A protein surface crowded with aspartate and glutamate is a difficult one to grip. Its carboxylates are well solvated, and a partner must repay the cost of displacing their water. The site considered here, on a bacterial tRNA adenosine deaminase, has many such groups, mostly in loops, with a few nonpolar and aromatic side chains among them.

The target sequence is: MADETLEFALLSWRDDGQWRISQLPDEATSDIGLVLDALRAQQVDGGAIALLAIDDQFFIIIRQIGAKMQMVLSDVMAALDYEIAAEVLELSDIEFPAEDDADEPAGDLNIFADLGLDAMELQMICDDDELYPEEQLDVIARRIGFGDIYSEVIENL

The starting design is a helical minibinder of 81 residues: PSLEEIREGYSLRKLKKFYDKVDDKFDEIDSEKEASRLIRDAEIKLNFLKDFNSPEIKEYRSKAKDLLGRLLELEEEFRNQ

Structure prediction before any mutation:
């Protein structure tokens, strides 16, 4: 198989009440500028959501609604080994991990509170060691409303 | 502690969690695709430890390489079915 781990970048948005999803270029998993450009280009009410899974090790979520940008990094320690994770911390003005930051998510955990997934629930999903990042994103997508189309896209990667 | 010491502790912790999970549930691996995914995951985690040589790192590197060997044999068994 060409891909042993699951790695992707997806863009989701709501258009006239319907959730839509598309795959971003493969390069977006290592170039946050491409992700930000895609978010900005998606000018719809309710904004757009980028979902990234990297190397089966962690996920990143970036949501933009107008001028407001919210980011979540599922494991703050990923910044030690992955430049894109370090860029998320920098863009969020979050200090680089310290000795006692063991396996904590970072960013705005209220990113989907308006869609019914509160910060405590998101924390619990990030903390679930039994799930791969794409499975954690599947739980998130189902809770906020687009799990079926997410699952379909993942099956066809 | 230095950044490298923090990185060493984190990388070891991730490998330990991976090893314990996969070893505990080894008999539940039921496809070539799942085995290949775990092999790649193990390789990534081993790579993050490559520059560290404390006794505990050496111990878990050895354990993880043994597990990787078991996963490679399992992958081959599925491929030949």

All structures and binding effects described here are predicted by computation, and none is measured in a laboratory. Each candidate is made from the baseline, the best design so far, and compared with it. Changes are always to the binder.

The first candidate is L3F/R37I/F48M. In the starting design, Leu3 rests on target Phe96, and Phe48 on target Asp81 and Tyr82, while Arg37 forms salt bridges with target Asp56 and Glu134. The predicted effect is strongly negative, and no reliable binding arrangement emerges. Isoleucine cannot replace arginine's ion pairs, a plausible cause, although the other changes may contribute.

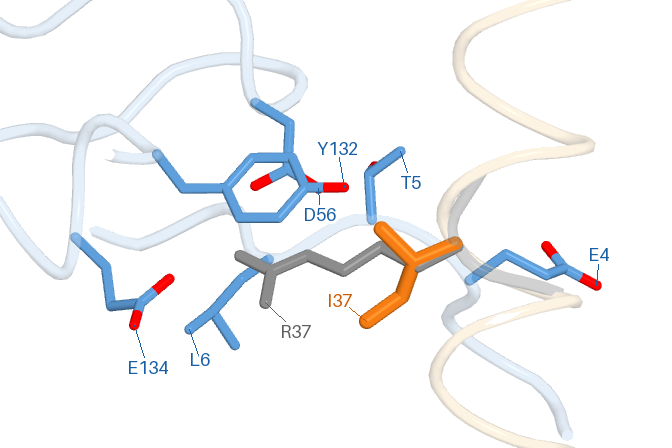
R37I is laid onto the baseline pose near target Asp56, Tyr132 and Glu134, with the old side chain gray, the new one orange and target residues blue. Throughout, dashed lines are the polar contacts of just the one model drawn; the text counts only contacts that most of the models share.

In L38Y/L49I/E75R, only Leu38, on helix 2, starts within reach of the target, grazing its Tyr132. This candidate comes out far ahead in the prediction and becomes the baseline. Tyr38 now packs against target Tyr132, and on helix 1, Ile6, Lys17 and Lys21 gain packing with target Asp100, Asp129 and Glu130, respectively. The larger aromatic surface probably helps. Ile49 and Arg75 make no lasting contact, but E75R makes the binder more positive, which may suit an acidic partner, so the credit cannot be assigned to one change.

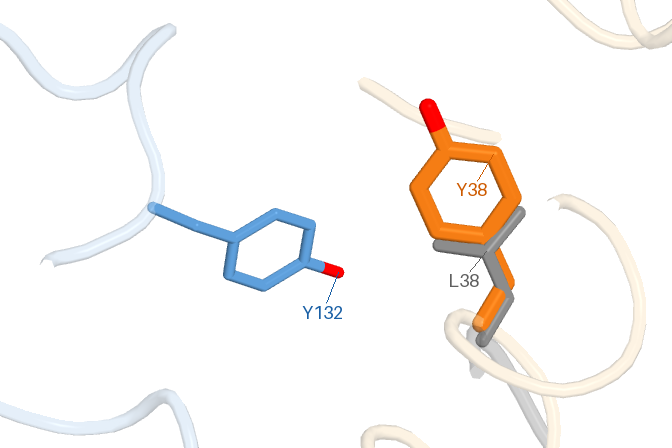
L38Y is shown beside target Tyr132.

K21N/R37Y/I44T alters Lys21, which lies against target Glu130, Ile44, which lies against target Gln57, and the doubly salt-bridged Arg37. The prediction puts it far behind, without a dependable placement on the target. Two positive charges disappear, and tyrosine is probably a poor substitute for arginine between two carboxylates.

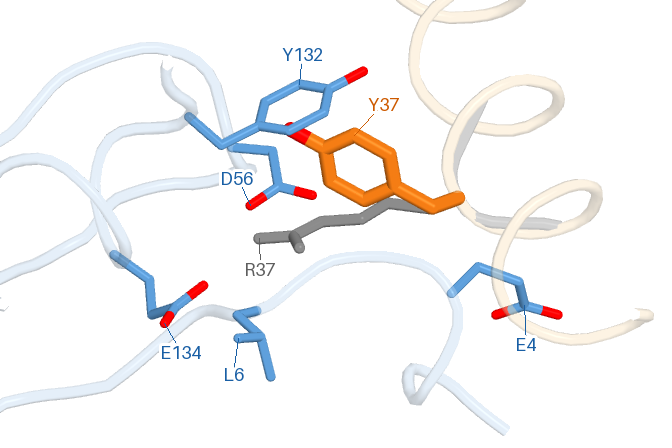
R37Y is overlaid on the baseline pose near target Asp56, Tyr132 and Glu134.

The single change G9K adds a side chain to helix 1 where glycine has no regular contact. Its predicted effect is strongly negative. Lys9 does form a salt bridge with target Glu99, but Ile6 loses target Asp100 and Arg37 loses target Leu6. An exposed ion pair may be worth less than the packing disturbed to accommodate it.

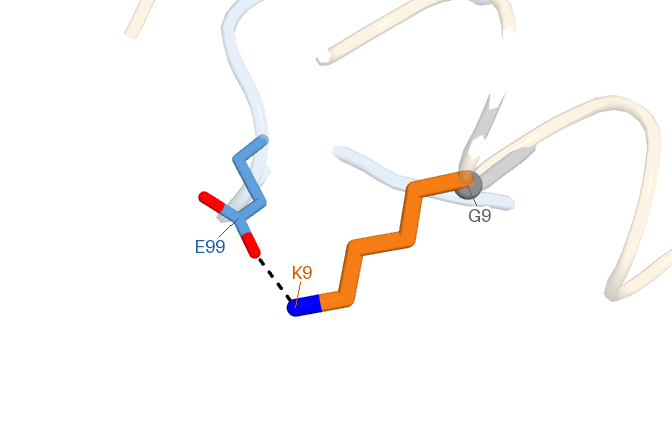
G9K is shown with target Glu99.

L3R replaces a leucine near the start of helix 1 that only brushes target Leu80 and Phe96. The candidate comes out ahead in the prediction, and Arg3 is carried forward. It packs against both target residues without forming a salt bridge. The likely explanation is reach: arginine has a long hydrocarbon stem, and its charged tip should be at ease near an acidic surface.

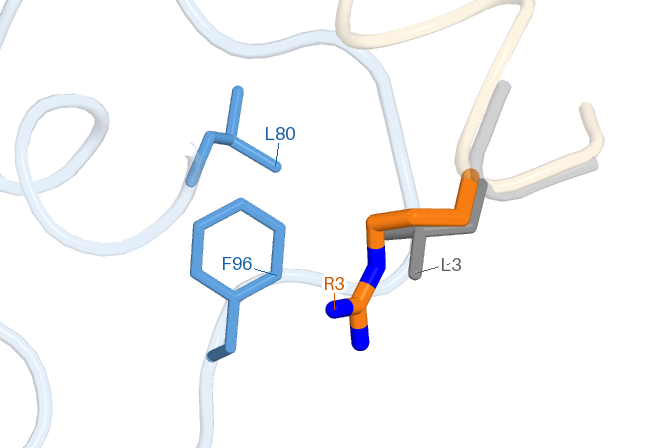
L3R is shown with target Leu80 and Phe96.

R3G/K14Y/R37V exchanges that arginine, Arg37 and Lys14, the salt-bridge partner of target Asp75. The predicted effect is large and negative, with no convincing complex. Removing three positive side chains probably weakens the hold of both interface helices at once.

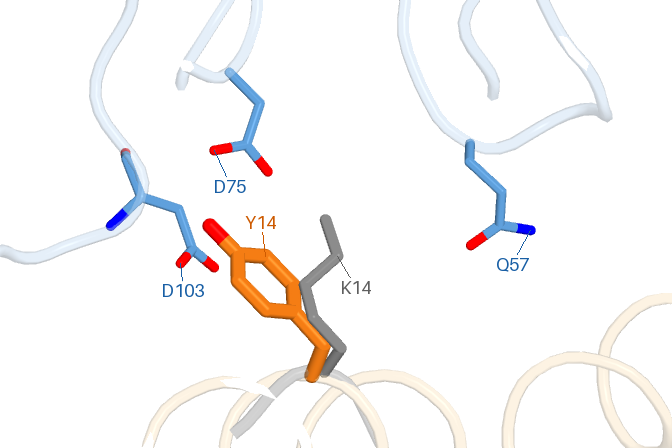
K14Y is laid onto the baseline pose near target Gln57, Asp75 and Asp103.

K14L/Y38I/D41E involves Lys14 again, together with two residues that contact target Tyr132: Tyr38 packs against it, and Asp41 hydrogen-bonds to it and to target Gln57. This candidate falls far behind in the prediction and cannot be placed with confidence. The lost ion pair, the missing ring and the longer acid at position 41 could each be responsible.

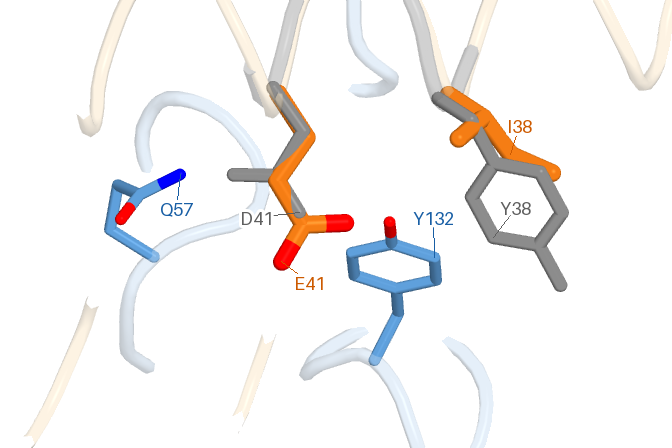
D41E and Y38I are overlaid on the baseline pose beside target Gln57 and Tyr132.

Next comes R13A/K45M/F48D. Arg13 pairs with target Asp103, Lys45 hydrogen-bonds to target Gln57, and Phe48 covers target Asp81 and Tyr82. The predicted effect is strongly negative. The binder shifts, Ala13 has no lasting contact, Met45 only skims Gln57, and Asp48 sits close to Asp81. Repulsion between these two acids likely compounds the loss of the polar contacts.

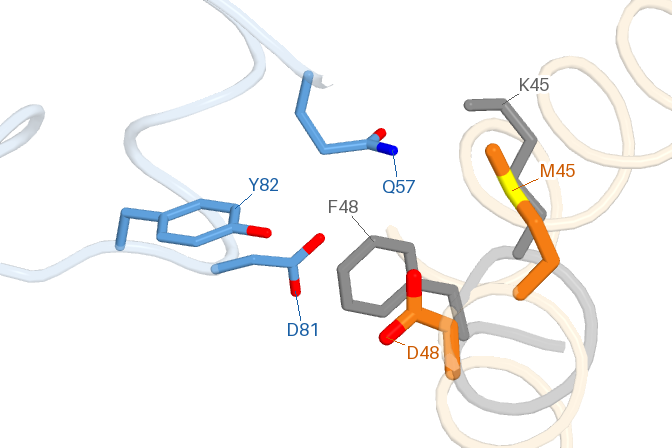
F48D and K45M are shown with target Gln57, Asp81 and Tyr82.

S36H/R37M/F48H changes Ser36, which has no steady partner, along with the salt-bridged Arg37 and the packed Phe48. It comes out behind in the prediction. The binder adopts a different pose, with His36 and Met37 grazing target Glu130 and His48 hydrogen-bonding to target Gln57 and the backbone of Asp56. These contacts apparently do not make up for those surrendered.

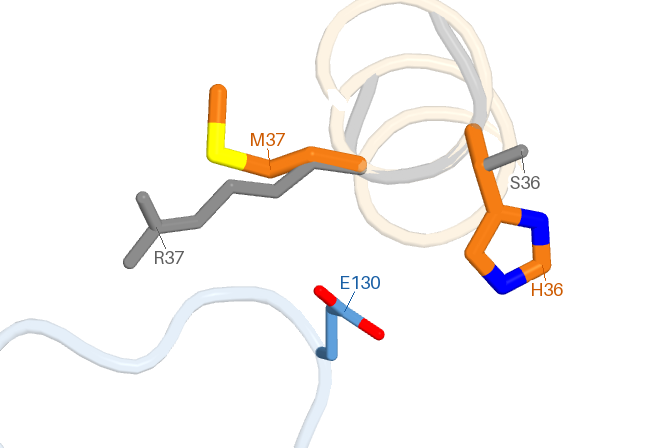
R37M and S36H appear near target Glu130, with the old binder laid onto the new pose.

R40M concerns a helix 2 arginine that makes only glancing contact with target Asp3. The predicted effect is negative and large. The binder docks differently, with Met40 against target Glu130. So faint an original contact does not explain the result, though the arginine's charge may help orient the binder from a distance.

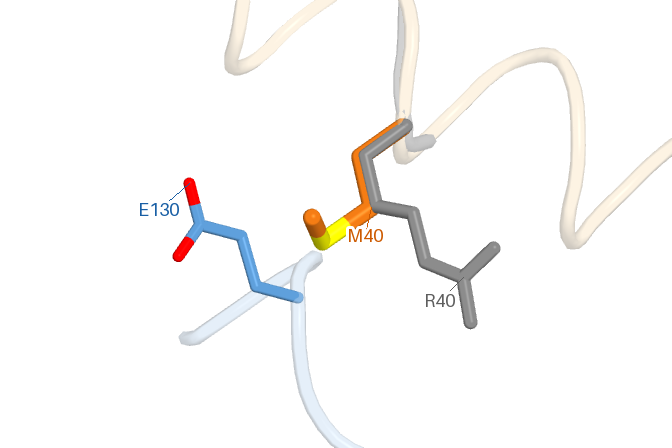
R40M appears beside target Glu130, with the old binder laid onto the new pose.

R3L/Y38L/F48N returns two positions to leucine and puts an amide at a third. Arg3 packs against target Leu80 and Phe96, Tyr38 against target Tyr132, and Phe48 against target Asp81 and Tyr82. In the prediction, the candidate lands far behind. All three replacements make only marginal contact, and Asp41 loses its hold on Tyr132. Although Arg7 gains a hydrogen bond to the backbone of target Leu80, the smaller side chains seem to leave the interface underfilled.

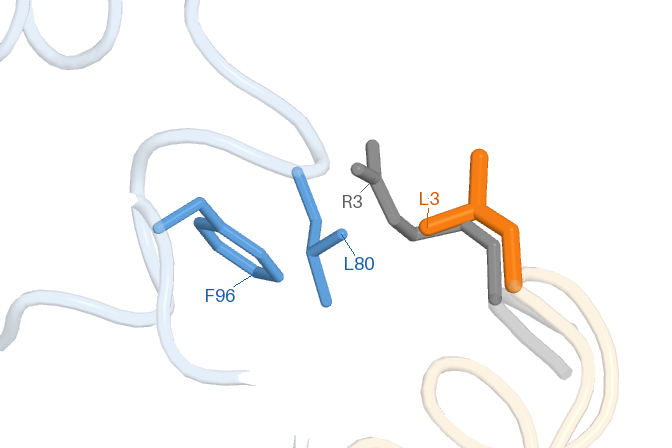
R3L is shown with target Leu80 and Phe96.

Y10K replaces a helix 1 tyrosine that hydrogen-bonds to target Asp75 and packs among target Met77, Leu80 and Asp103. A strongly negative effect is predicted. The binder takes up another pose, in which Lys10 bonds to the backbone of target Gln57. Added positive charge appears to be no substitute for a ring that offers both packing and a well-placed hydroxyl.

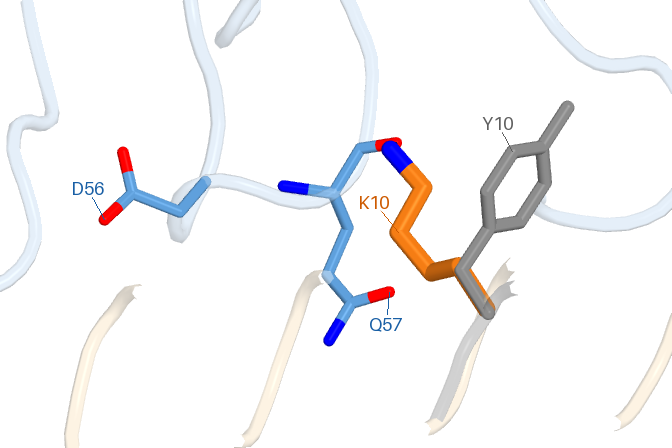
Y10K appears near target Asp56 and Gln57, with the old binder laid onto the new pose.

F18Y/K21Y/R79K works at the periphery. Phe18 grazes target Tyr132, Lys21 now only brushes target Asp129, Glu130 and Tyr132, and Arg79 on helix 3 has no regular contact. The candidate comes out far behind in the prediction. Tyr21 packs against Glu130, Tyr18 and Lys79 have no steady partners, and target Leu80 trades contact with Arg3 for contact with Ile6. These small rearrangements do not explain so large a drop, though the lost charge at position 21 may matter.

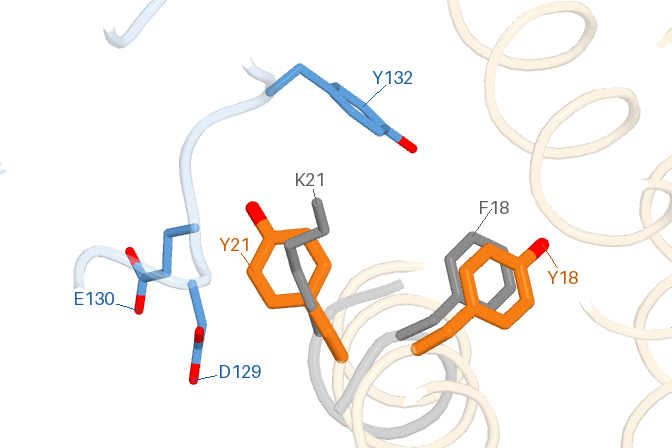
K21Y and F18Y are shown with target Asp129, Glu130 and Tyr132.

R7M/R13E/R75E replaces three arginines. Arg7 pairs with target Asp81 and leans on target Leu80, Arg13 pairs with target Asp103, and Arg75 lies outside the interface. The predicted effect is strongly negative, and no trustworthy pose is found. Two salt bridges become impossible, and the much more negative binder is probably repelled by the site.

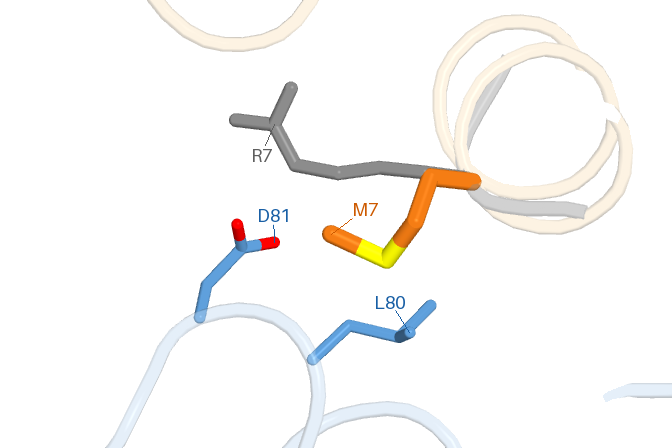
R7M is laid onto the baseline pose beside target Leu80 and Asp81.

S36A/R37Y/D41L is confined to helix 2, where Ser36 is free, Arg37 bridges target Asp56 and Glu134, and Asp41 bonds to target Gln57 and Tyr132. The prediction places it behind the baseline. In a different pose, Tyr37 and Leu41 both lie against target Asp129 and Glu130, with the tyrosine hydrogen-bonded to Asp129. The original polar network presumably helps fix where this helix sits.

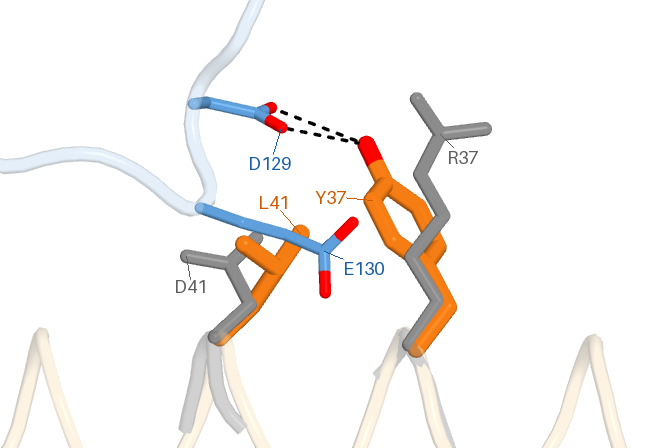
R37Y and D41L appear near target Asp129 and Glu130, with the old binder laid onto the new pose.

Y10Q/K33M/F48L changes the noncontacting Lys33 and two aromatics, Tyr10 by target Asp75, Met77 and Leu80, and Phe48 by target Asp81 and Tyr82. The predicted effect is sharply negative, leaving the binder's position uncertain. Loss of the rings is a likely cause, consistent with the result for Y10K.

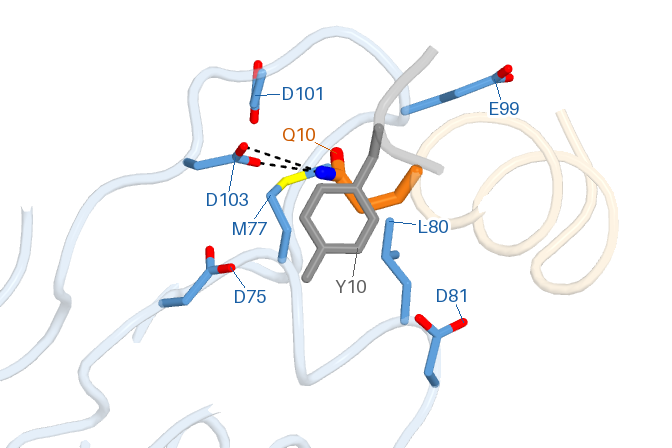
Y10Q is shown among target residues including Asp75, Met77, Leu80 and Asp103.

I44R replaces a helix 2 isoleucine that rests on target Asp55 and Gln57. The predicted effect is about neutral, and the baseline keeps Ile44. Arg44 preserves that packing and adds a salt bridge to Asp55, along with hydrogen bonds to its backbone and to target Thr5. The cost of desolvating and ordering a flexible side chain may cancel these gains.

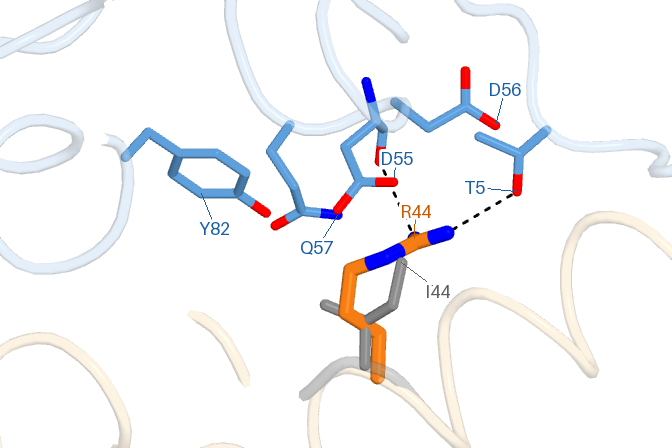
I44R is shown with target residues including Thr5, Asp55 and Gln57.

R3A/I6W/G9R remodels the beginning of helix 1. Arg3 meets target Leu80 and Phe96, Ile6 nestles among target Met77, Phe96, Glu99 and Asp100, and Gly9 just reaches Asp100. This candidate comes out far behind in the prediction, with no reliable arrangement. Alanine probably offers too little at position 3, while tryptophan and arginine may crowd the target loop.

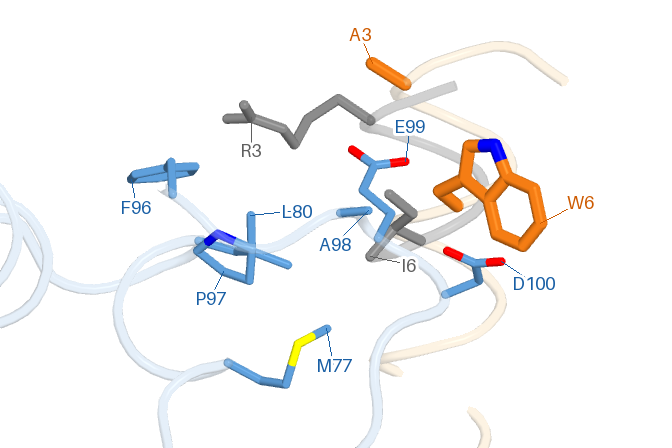
I6W and R3A are shown with target Met77, Leu80 and the loop from Phe96 to Asp100.

S2T/R3I/Y38L alters Ser2, a loop residue with no lasting contact, as well as Arg3 on target Leu80 and Phe96 and Tyr38 on target Tyr132. Its predicted effect is strongly negative, and the complex cannot be modelled confidently. As with R3L/Y38L/F48N, shorter side chains at positions 3 and 38 may fail to reach their partners.

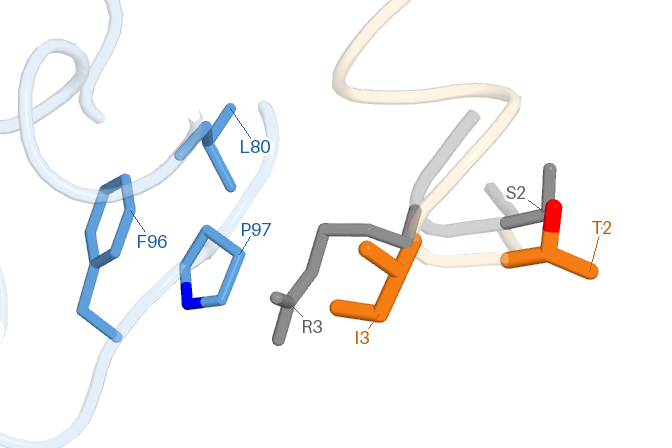
R3I and S2T are shown near target Leu80, Phe96 and Pro97.

The best design overall therefore carries L3R/L38Y/L49I/E75R. It comes out far ahead of the starting design in the prediction, and its interface is modelled with confidence.

Its sequence is: PSREEIREGYSLRKLKKFYDKVDDKFDEIDSEKEASRYIRDAEIKLNFIKDFNSPEIKEYRSKAKDLLGRLLELREEFRNQ

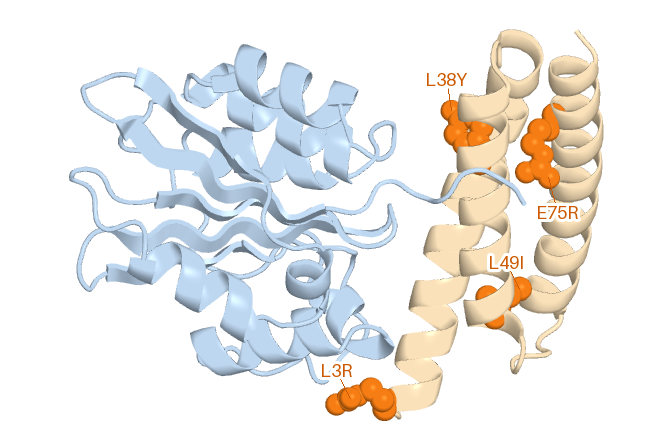
The final complex is shown with the target pale blue, the binder pale orange and the side chains that differ from the start as orange spheres.

Against this target, the predictions favor two helices that combine well-placed positive charges with close packing. On binder helix 1, Arg7, Arg13, Lys14 and Lys17 meet the target's Asp81, Asp103, Asp75 and Asp129. Position 3 does best with arginine's long reach toward target Leu80 and Phe96, and position 10 with tyrosine's ring and hydroxyl, while Ile6 supplies compact nonpolar packing and position 9 is best left as glycine. On helix 2, the favored set is Arg37 between target Asp56 and Glu134, Tyr38 against target Tyr132, Asp41 and Lys45 bonding to target Gln57, and Phe48 over target Asp81 and Tyr82. Arg40 is worth keeping despite its slight contact, and position 44 accepts isoleucine or arginine.

Only positions 3, 9, 10, 40 and 44 are tested singly, so the other preferences are inferred from contacts and combined changes. The predictions disfavor stripping positive charge, setting an acid beside a target carboxylate, shrinking the interface aromatics and adding bulk beside the target loop around Glu99. They also give no automatic reward for an extra salt bridge, especially when it comes at the expense of existing packing.